Side-chain replacements in a minibinder for the FDX-ACB domain

The target was the FDX-ACB domain of the phenylalanine--tRNA ligase beta subunit from Mycobacterium leprae.

Target sequence: SPFPAVLQDVSLVVSTQVPAQEVQDAIRDGAGELLEDIQLFDVFTGSQIGEDCKSLTFALRFRAPDRTLTEDDASAARDAAVRHAAERVGATLR

Starting binder: SLIDEFREALRYLIEQAGLTSEERYAAREVADELTNQAIEKGATAAQMMTMLKIFQRTLERMKARR

Predicted starting complex, target first:
Amino acid sequence: SPFPAVLQDVSLVVSTQVPAQEVQDAIRDGAGELLEDIQLFDVFTGSQIGEDCKSLTFALRFRAPDRTLTEDDASAARDAAVRHAAERVGATLR
Amino acid sequence: SLIDEFREALRYLIEQAGLTSEERYAAREVADELTNQAIEKGATAAQMMTMLKIFQRTLERMKARR
Repeated sequence: SPFPAVLQDVSLVVSTQVPAQEVQDAIRDGAGELLEDIQLFDVFTGSQIGEDCKSLTFALRFRAPDRTLTEDDASAARDAAVRHAAERVGATLR
Repeated sequence: SLIDEFREALRYLIEQAGLTSEERYAAREVADELTNQAIEKGATAAQMMTMLKIFQRTLERMKARR
């Protein structure tokens, strides 16, 4: 696609028992077709996050094949992905 | 194979990073997800090199948080 991407990071907190791949799959499913790429690049544990919880940080790249996305377009897709991950795997936005 | 070399490079970076036990666990989780993605997309060597650079930055971020 010749149209520019919109890049956003998202950090989600889940139980340590939830594999990172399941969280990533939930984000991908929820974000829909505008999500071109997703990359886990940080995992954090500590008392600030909570016992038996971990924070996962993903880099998201959004792109449309036929137009330039606005920040609002990308944010809507990100919000849908977060909502879906909350429903699917109990993720909460950090 | 190329994917086996990628796995070994990730493992080597973890071994050399001087991580705490908690950091090592977190690093392993990122490394496993990178490997899963490389397999899923049929990543090229160039793409795997980019993933290794991302991973190196992750390790530095973990150490910087101390």

Every structure and binding outcome here was computed, and nothing was measured.

The first mutant was I54M, in the binder's third helix, where isoleucine had rested against the target's Q39. Predicted binding was stronger than for the starting design. Methionine reached target F41, probably a good partner for its flexible, nonpolar chain, although binder R61 lost a backbone hydrogen bond there. This became the working design.

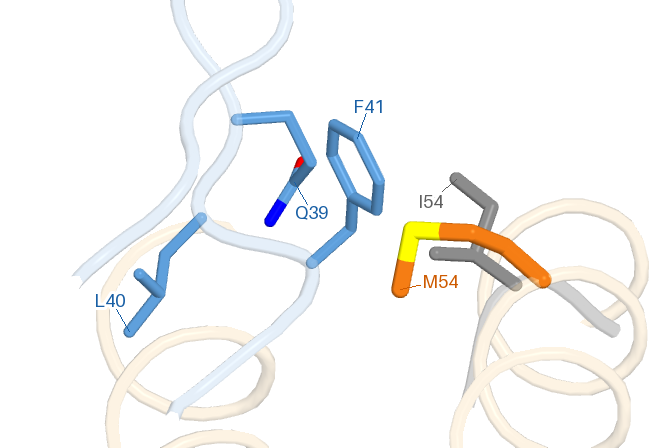
I54M beside target Q39, L40 and F41, with the old side chain gray, the new one orange and target residues blue. Dashes in these pictures mark polar contacts in a single prediction; the text counts only contacts that most of the models share.

A26I replaced a second-helix alanine that touched target V43. Binding was expected to fall sharply relative to the working design. No reliable pose emerged, perhaps because a bulky, beta-branched side chain fitted poorly so close to V43.

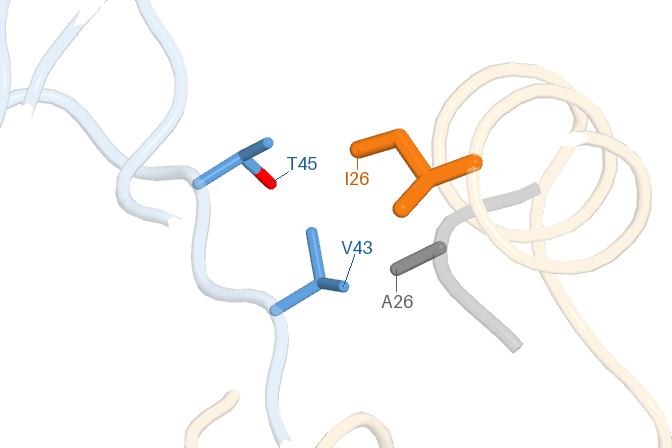
A26I with target V43 and T45.

Q37Y, in the same helix, removed a glutamine that hydrogen-bonded to the target's Q24, Q39 and I38 backbone. The binder was predicted to attach far less firmly. Its placement became uncertain, and the ring may have been too large for this polar spot.

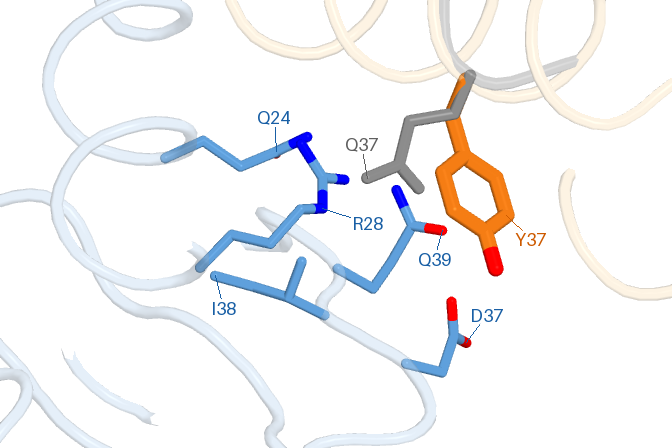
Q37Y overlaid on the earlier pose, near target Q24, I38 and Q39.

One turn earlier, E33W replaced a glutamate lying against target Q21 and L40. Next to the working design, it bound much worse in the model. Tryptophan hydrogen-bonded to target Q24 and contacted Q39 and L40, and binder Y25 reached target T45. However, binder V30, N36 and Q37 all lost contacts, suggesting that the ring disturbed the helix's seating.

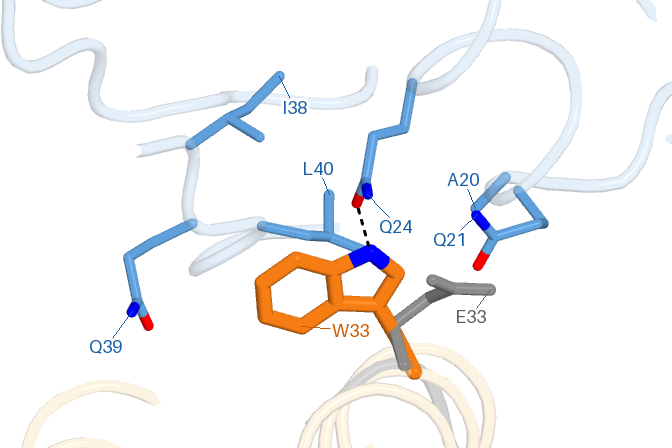
E33W with target Q24, Q39 and L40.

E29L removed a second-helix glutamate that formed a salt bridge with target K54 and a hydrogen bond to the target's A20 backbone. The replacement was predicted to be strongly unfavorable, and no dependable pose was found. Leucine can make neither interaction, which likely explains the loss.

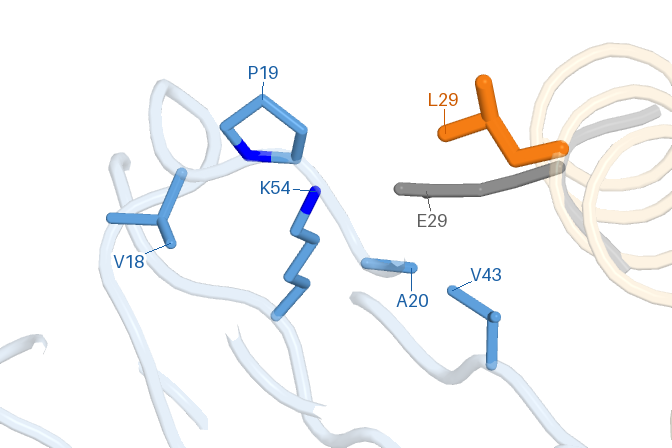
E29L overlaid on the earlier pose, near target A20 and K54.

Next door, V30D replaced a valine nestled against the target strand from L40 to V43. Predicted binding strength came out far below the working design's. The complex could not be modelled convincingly, plausibly because a charge was being buried close to the target's acidic D42.

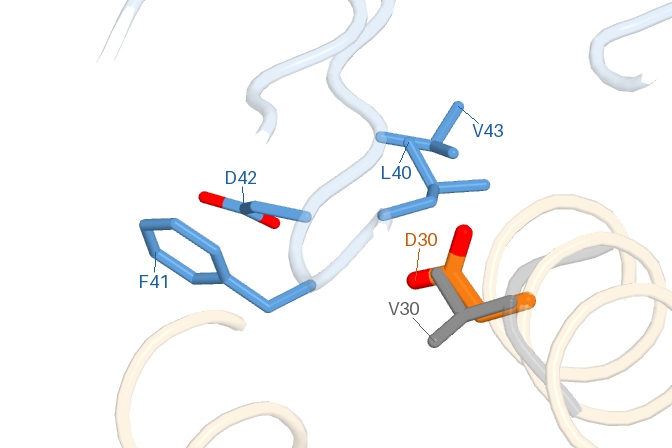
V30D overlaid on the earlier pose, along target L40 to V43.

E33F put phenylalanine in place of the glutamate beside target Q21 and L40. Binding was expected to decrease. The ring touched target A20, Q21, Q24 and L40, but binder E29 and V30 lost packing. As with tryptophan, an aromatic group seemed to gain contacts at its neighbors' expense.

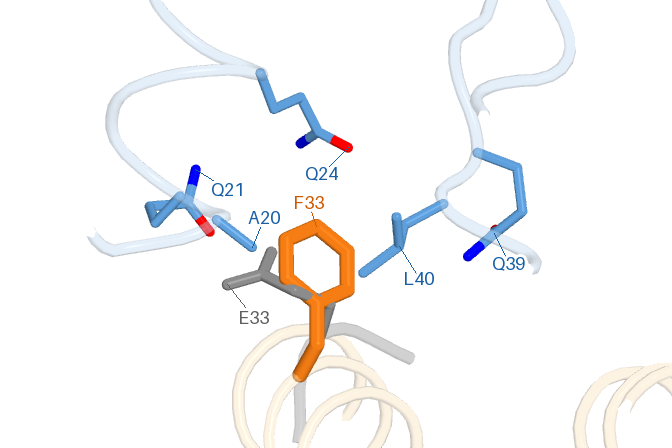
E33F with target A20, Q21, Q24 and L40.

Near the binder's C-terminus, R65Y replaced an arginine that paired with target D42 and leaned on F44. The modelled binder held on much less firmly and had no trustworthy pose. Losing the positive charge opposite D42 was the likely cause.

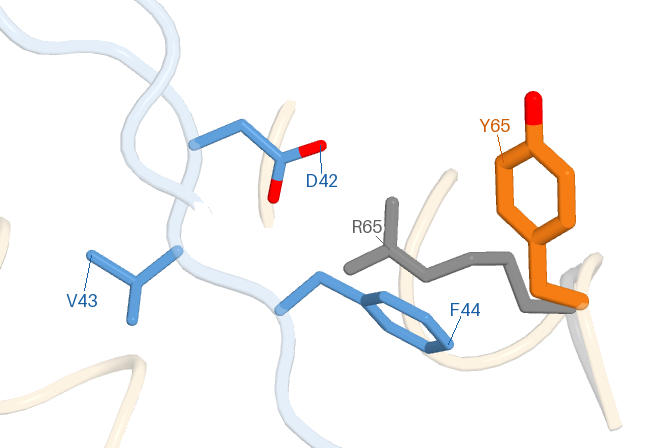
R65Y overlaid on the earlier pose, near target D42 and F44.

V30F enlarged the valine that sat on target L40 to V43. This mutant was predicted to bind far worse than the working design, with no clear placement. Taken with V30D, it suggested that the site needed something small as well as nonpolar.

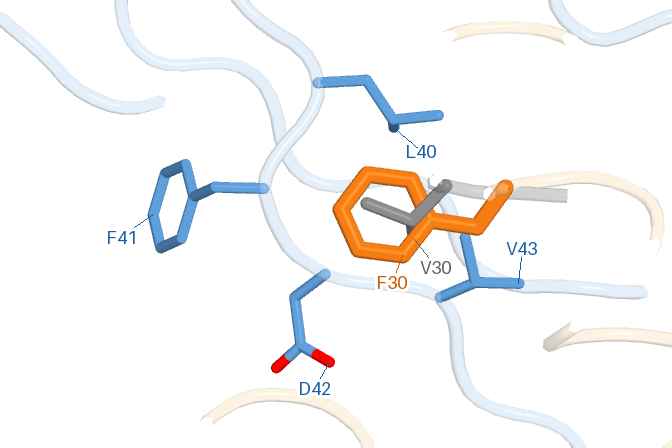
V30F with target L40, F41, D42 and V43.

R61K changed a third-helix arginine that lay against target F41. The computed effect on binding was unfavorable. Lysine kept the charge but contacted target D42 instead, so arginine's flat guanidinium group may have been the better match for the aromatic ring.

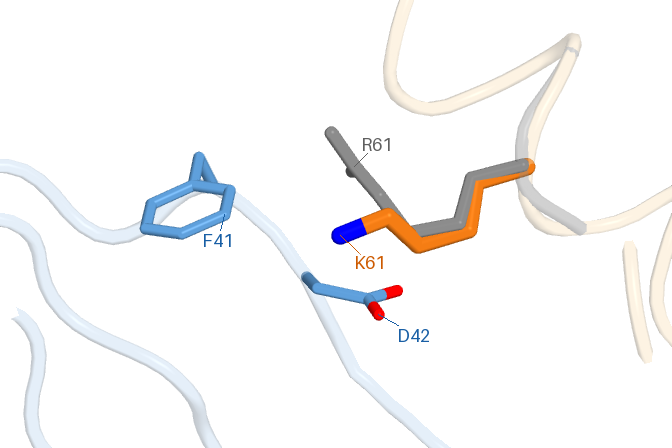
R61K with target F41 and D42.

M62N altered the next binder residue, a methionine that only grazed target D42 and V43. Predicted binding was much weaker, and the pose was uncertain. Such slight contact did not explain this, though methionine may have supported the binder's own fold.

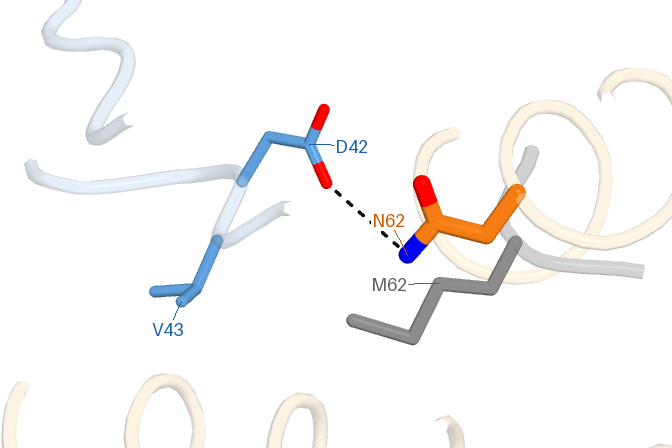
M62N with target D42 and V43.

Q37S shortened the glutamine bonded to the target's Q24, Q39 and I38 backbone. Binding was expected to increase over the working design. Serine kept only the bond to Q39, while binder E40 gained a salt bridge with target R28. A small side chain may have let the helix settle where tyrosine had crowded it. Q37S joined I54M in the working design.

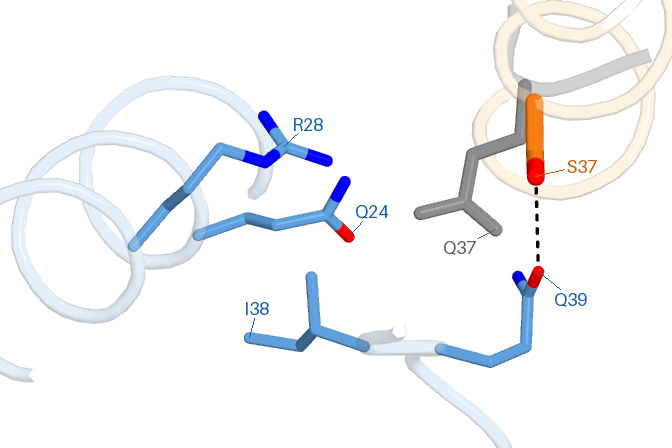
Q37S with target Q24, R28, I38 and Q39.

R65E reversed the charge of the arginine that engaged the target's D42, F44 and V43 backbone. The binder was predicted to grip far less firmly. Glutamate still touched F44 but sat near the like-charged D42, and binder E33 lost contact with target A20. Both replacements at this position pointed to the salt bridge's importance.

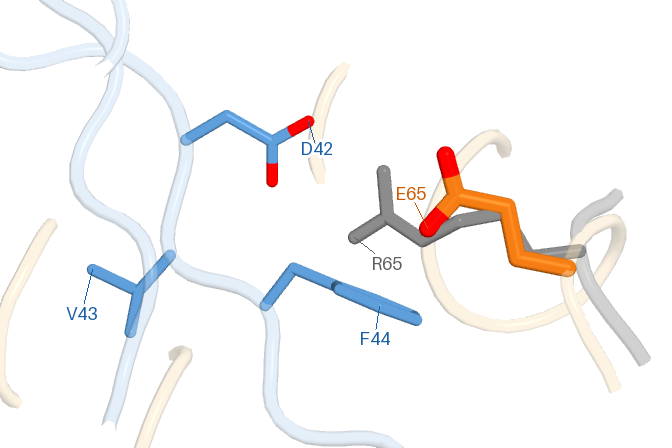
R65E with target D42, V43 and F44.

A26N put asparagine in place of the alanine against target V43. In the model, this mutant bound better than the working design. Asparagine kept that contact and added a hydrogen bond to target T45. Unlike isoleucine, it is polar and unbranched at the beta carbon, which probably suited the edge of this loop. A26N was carried forward too.

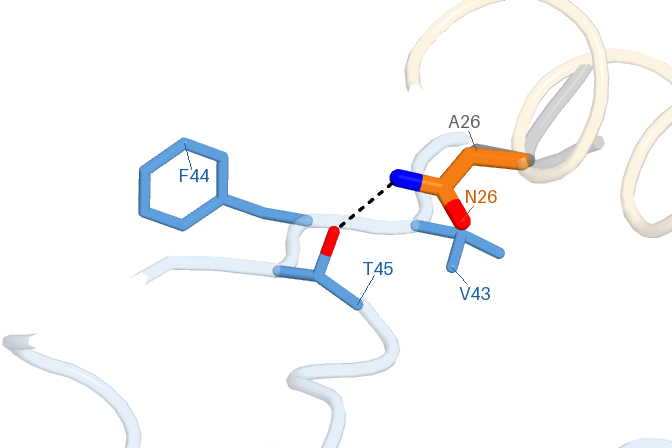
A26N with target V43, F44 and T45.

E40I removed the second-helix glutamate now paired with target R28. It was computed to be highly unfavorable for binding, leaving no credible pose. Isoleucine offered the arginine no charge partner, so that salt bridge probably mattered.

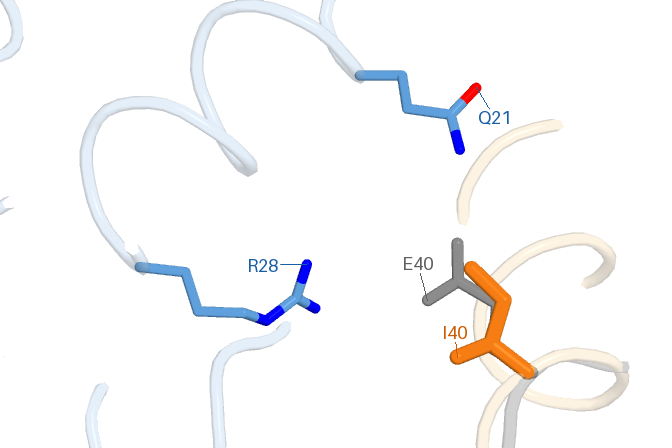
E40I overlaid on the earlier pose, near target Q21 and R28.

E33R reversed the charge of the glutamate, which by now touched target A20, Q21 and L40. Predicted binding strength seemed about level with the working design's. Arginine kept those contacts and hydrogen-bonded to Q21, suggesting that the sign of the charge mattered little here. It was not adopted.

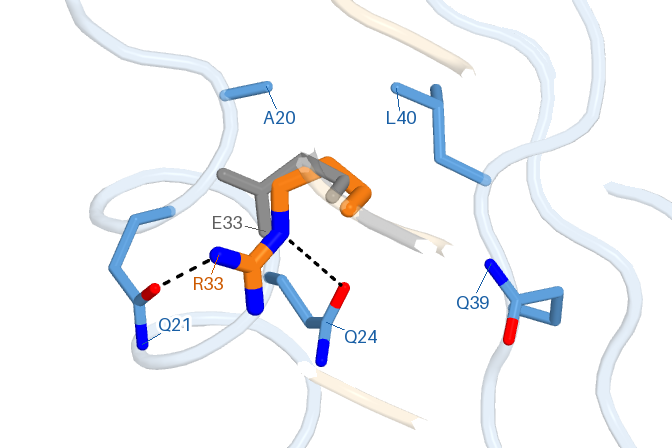
E33R with target A20, Q21 and L40.

E33D shortened that same glutamate beside target A20, Q21 and L40. Binding was expected to stay roughly unchanged. Aspartate still touched L40 and hydrogen-bonded to target Q39, but binder S37 lost its own bond to Q39, apparently an even trade. Glutamate stayed.

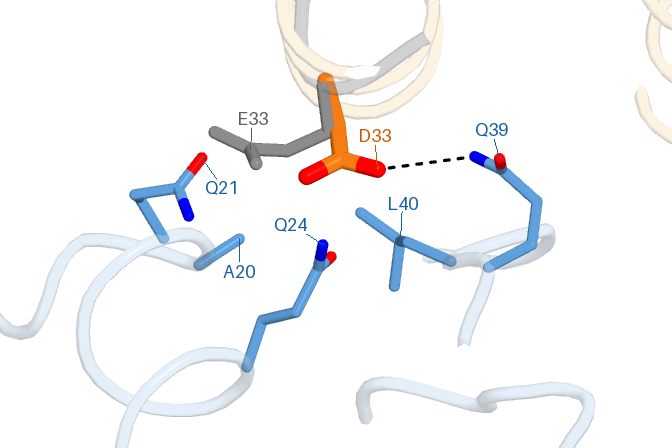
E33D with target A20, Q21, Q39 and L40.

L34F replaced a second-helix leucine resting on target Q39. The binder was predicted to attach about as firmly as before. The ring also reached target F41, but binder V30 lost contact with target L40, which may have cancelled the gain. Leucine was retained.

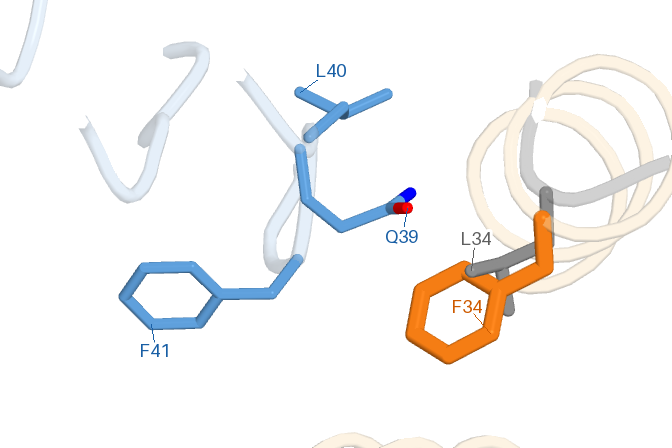
L34F with target Q39, L40 and F41.

M54R replaced the binder methionine spanning target Q39 and F41. Next to the working design, it was predicted to bind worse. Arginine touched F41 but not Q39, and a charged group probably suited this patch less well than methionine did.

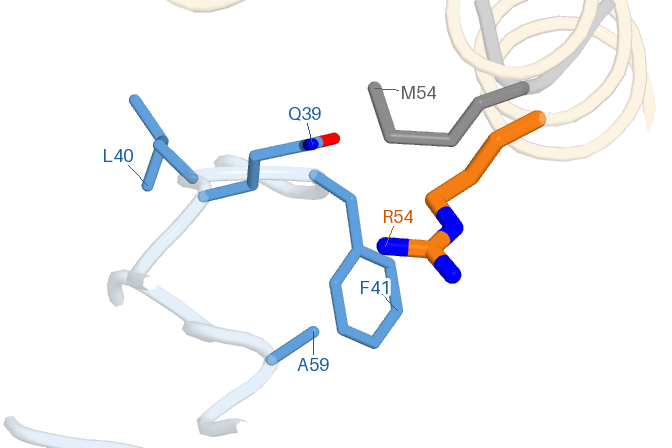
M54R with target Q39, L40 and F41.

The best design overall therefore carried A26N, Q37S and I54M. It had a confidently modelled interface and was predicted to bind far better than the starting binder.

Final binder: SLIDEFREALRYLIEQAGLTSEERYNAREVADELTNSAIEKGATAAQMMTMLKMFQRTLERMKARR

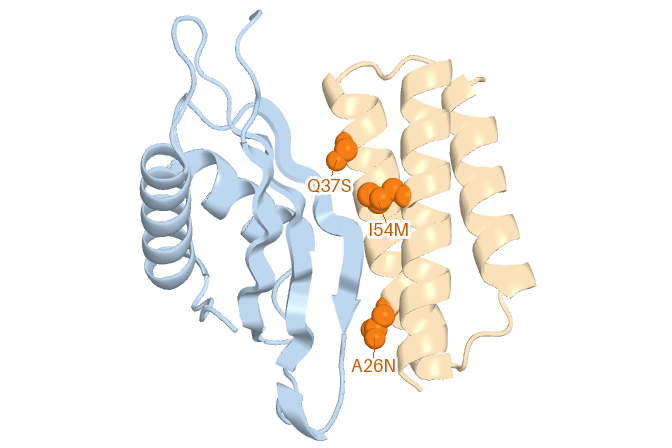
The final complex, with the target pale blue, the binder pale orange and side chains that differ from the start as orange spheres.

For this target, the predictions favored close packing along its Q39 to F44 strand, surrounded by complementary charges. On the binder, that meant a small nonpolar valine at 30, methionine at 54 and arginine rather than lysine at 61, the latter two against target F41. They also favored keeping binder E29 opposite target K54, E40 opposite target R28, and R65 opposite target D42, along with M62 despite its slight contact.

Compact polar residues did best at binder 26 and 37, with asparagine reaching target T45 and serine reaching target Q39. Binder 33 tolerated either charge, and 34 accepted leucine or phenylalanine. The predictions argued against aromatic rings at binder 30, 33 and 37, isoleucine at 26, aspartate at 30, arginine at 54, and removing or reversing the charges at 29, 40 and 65.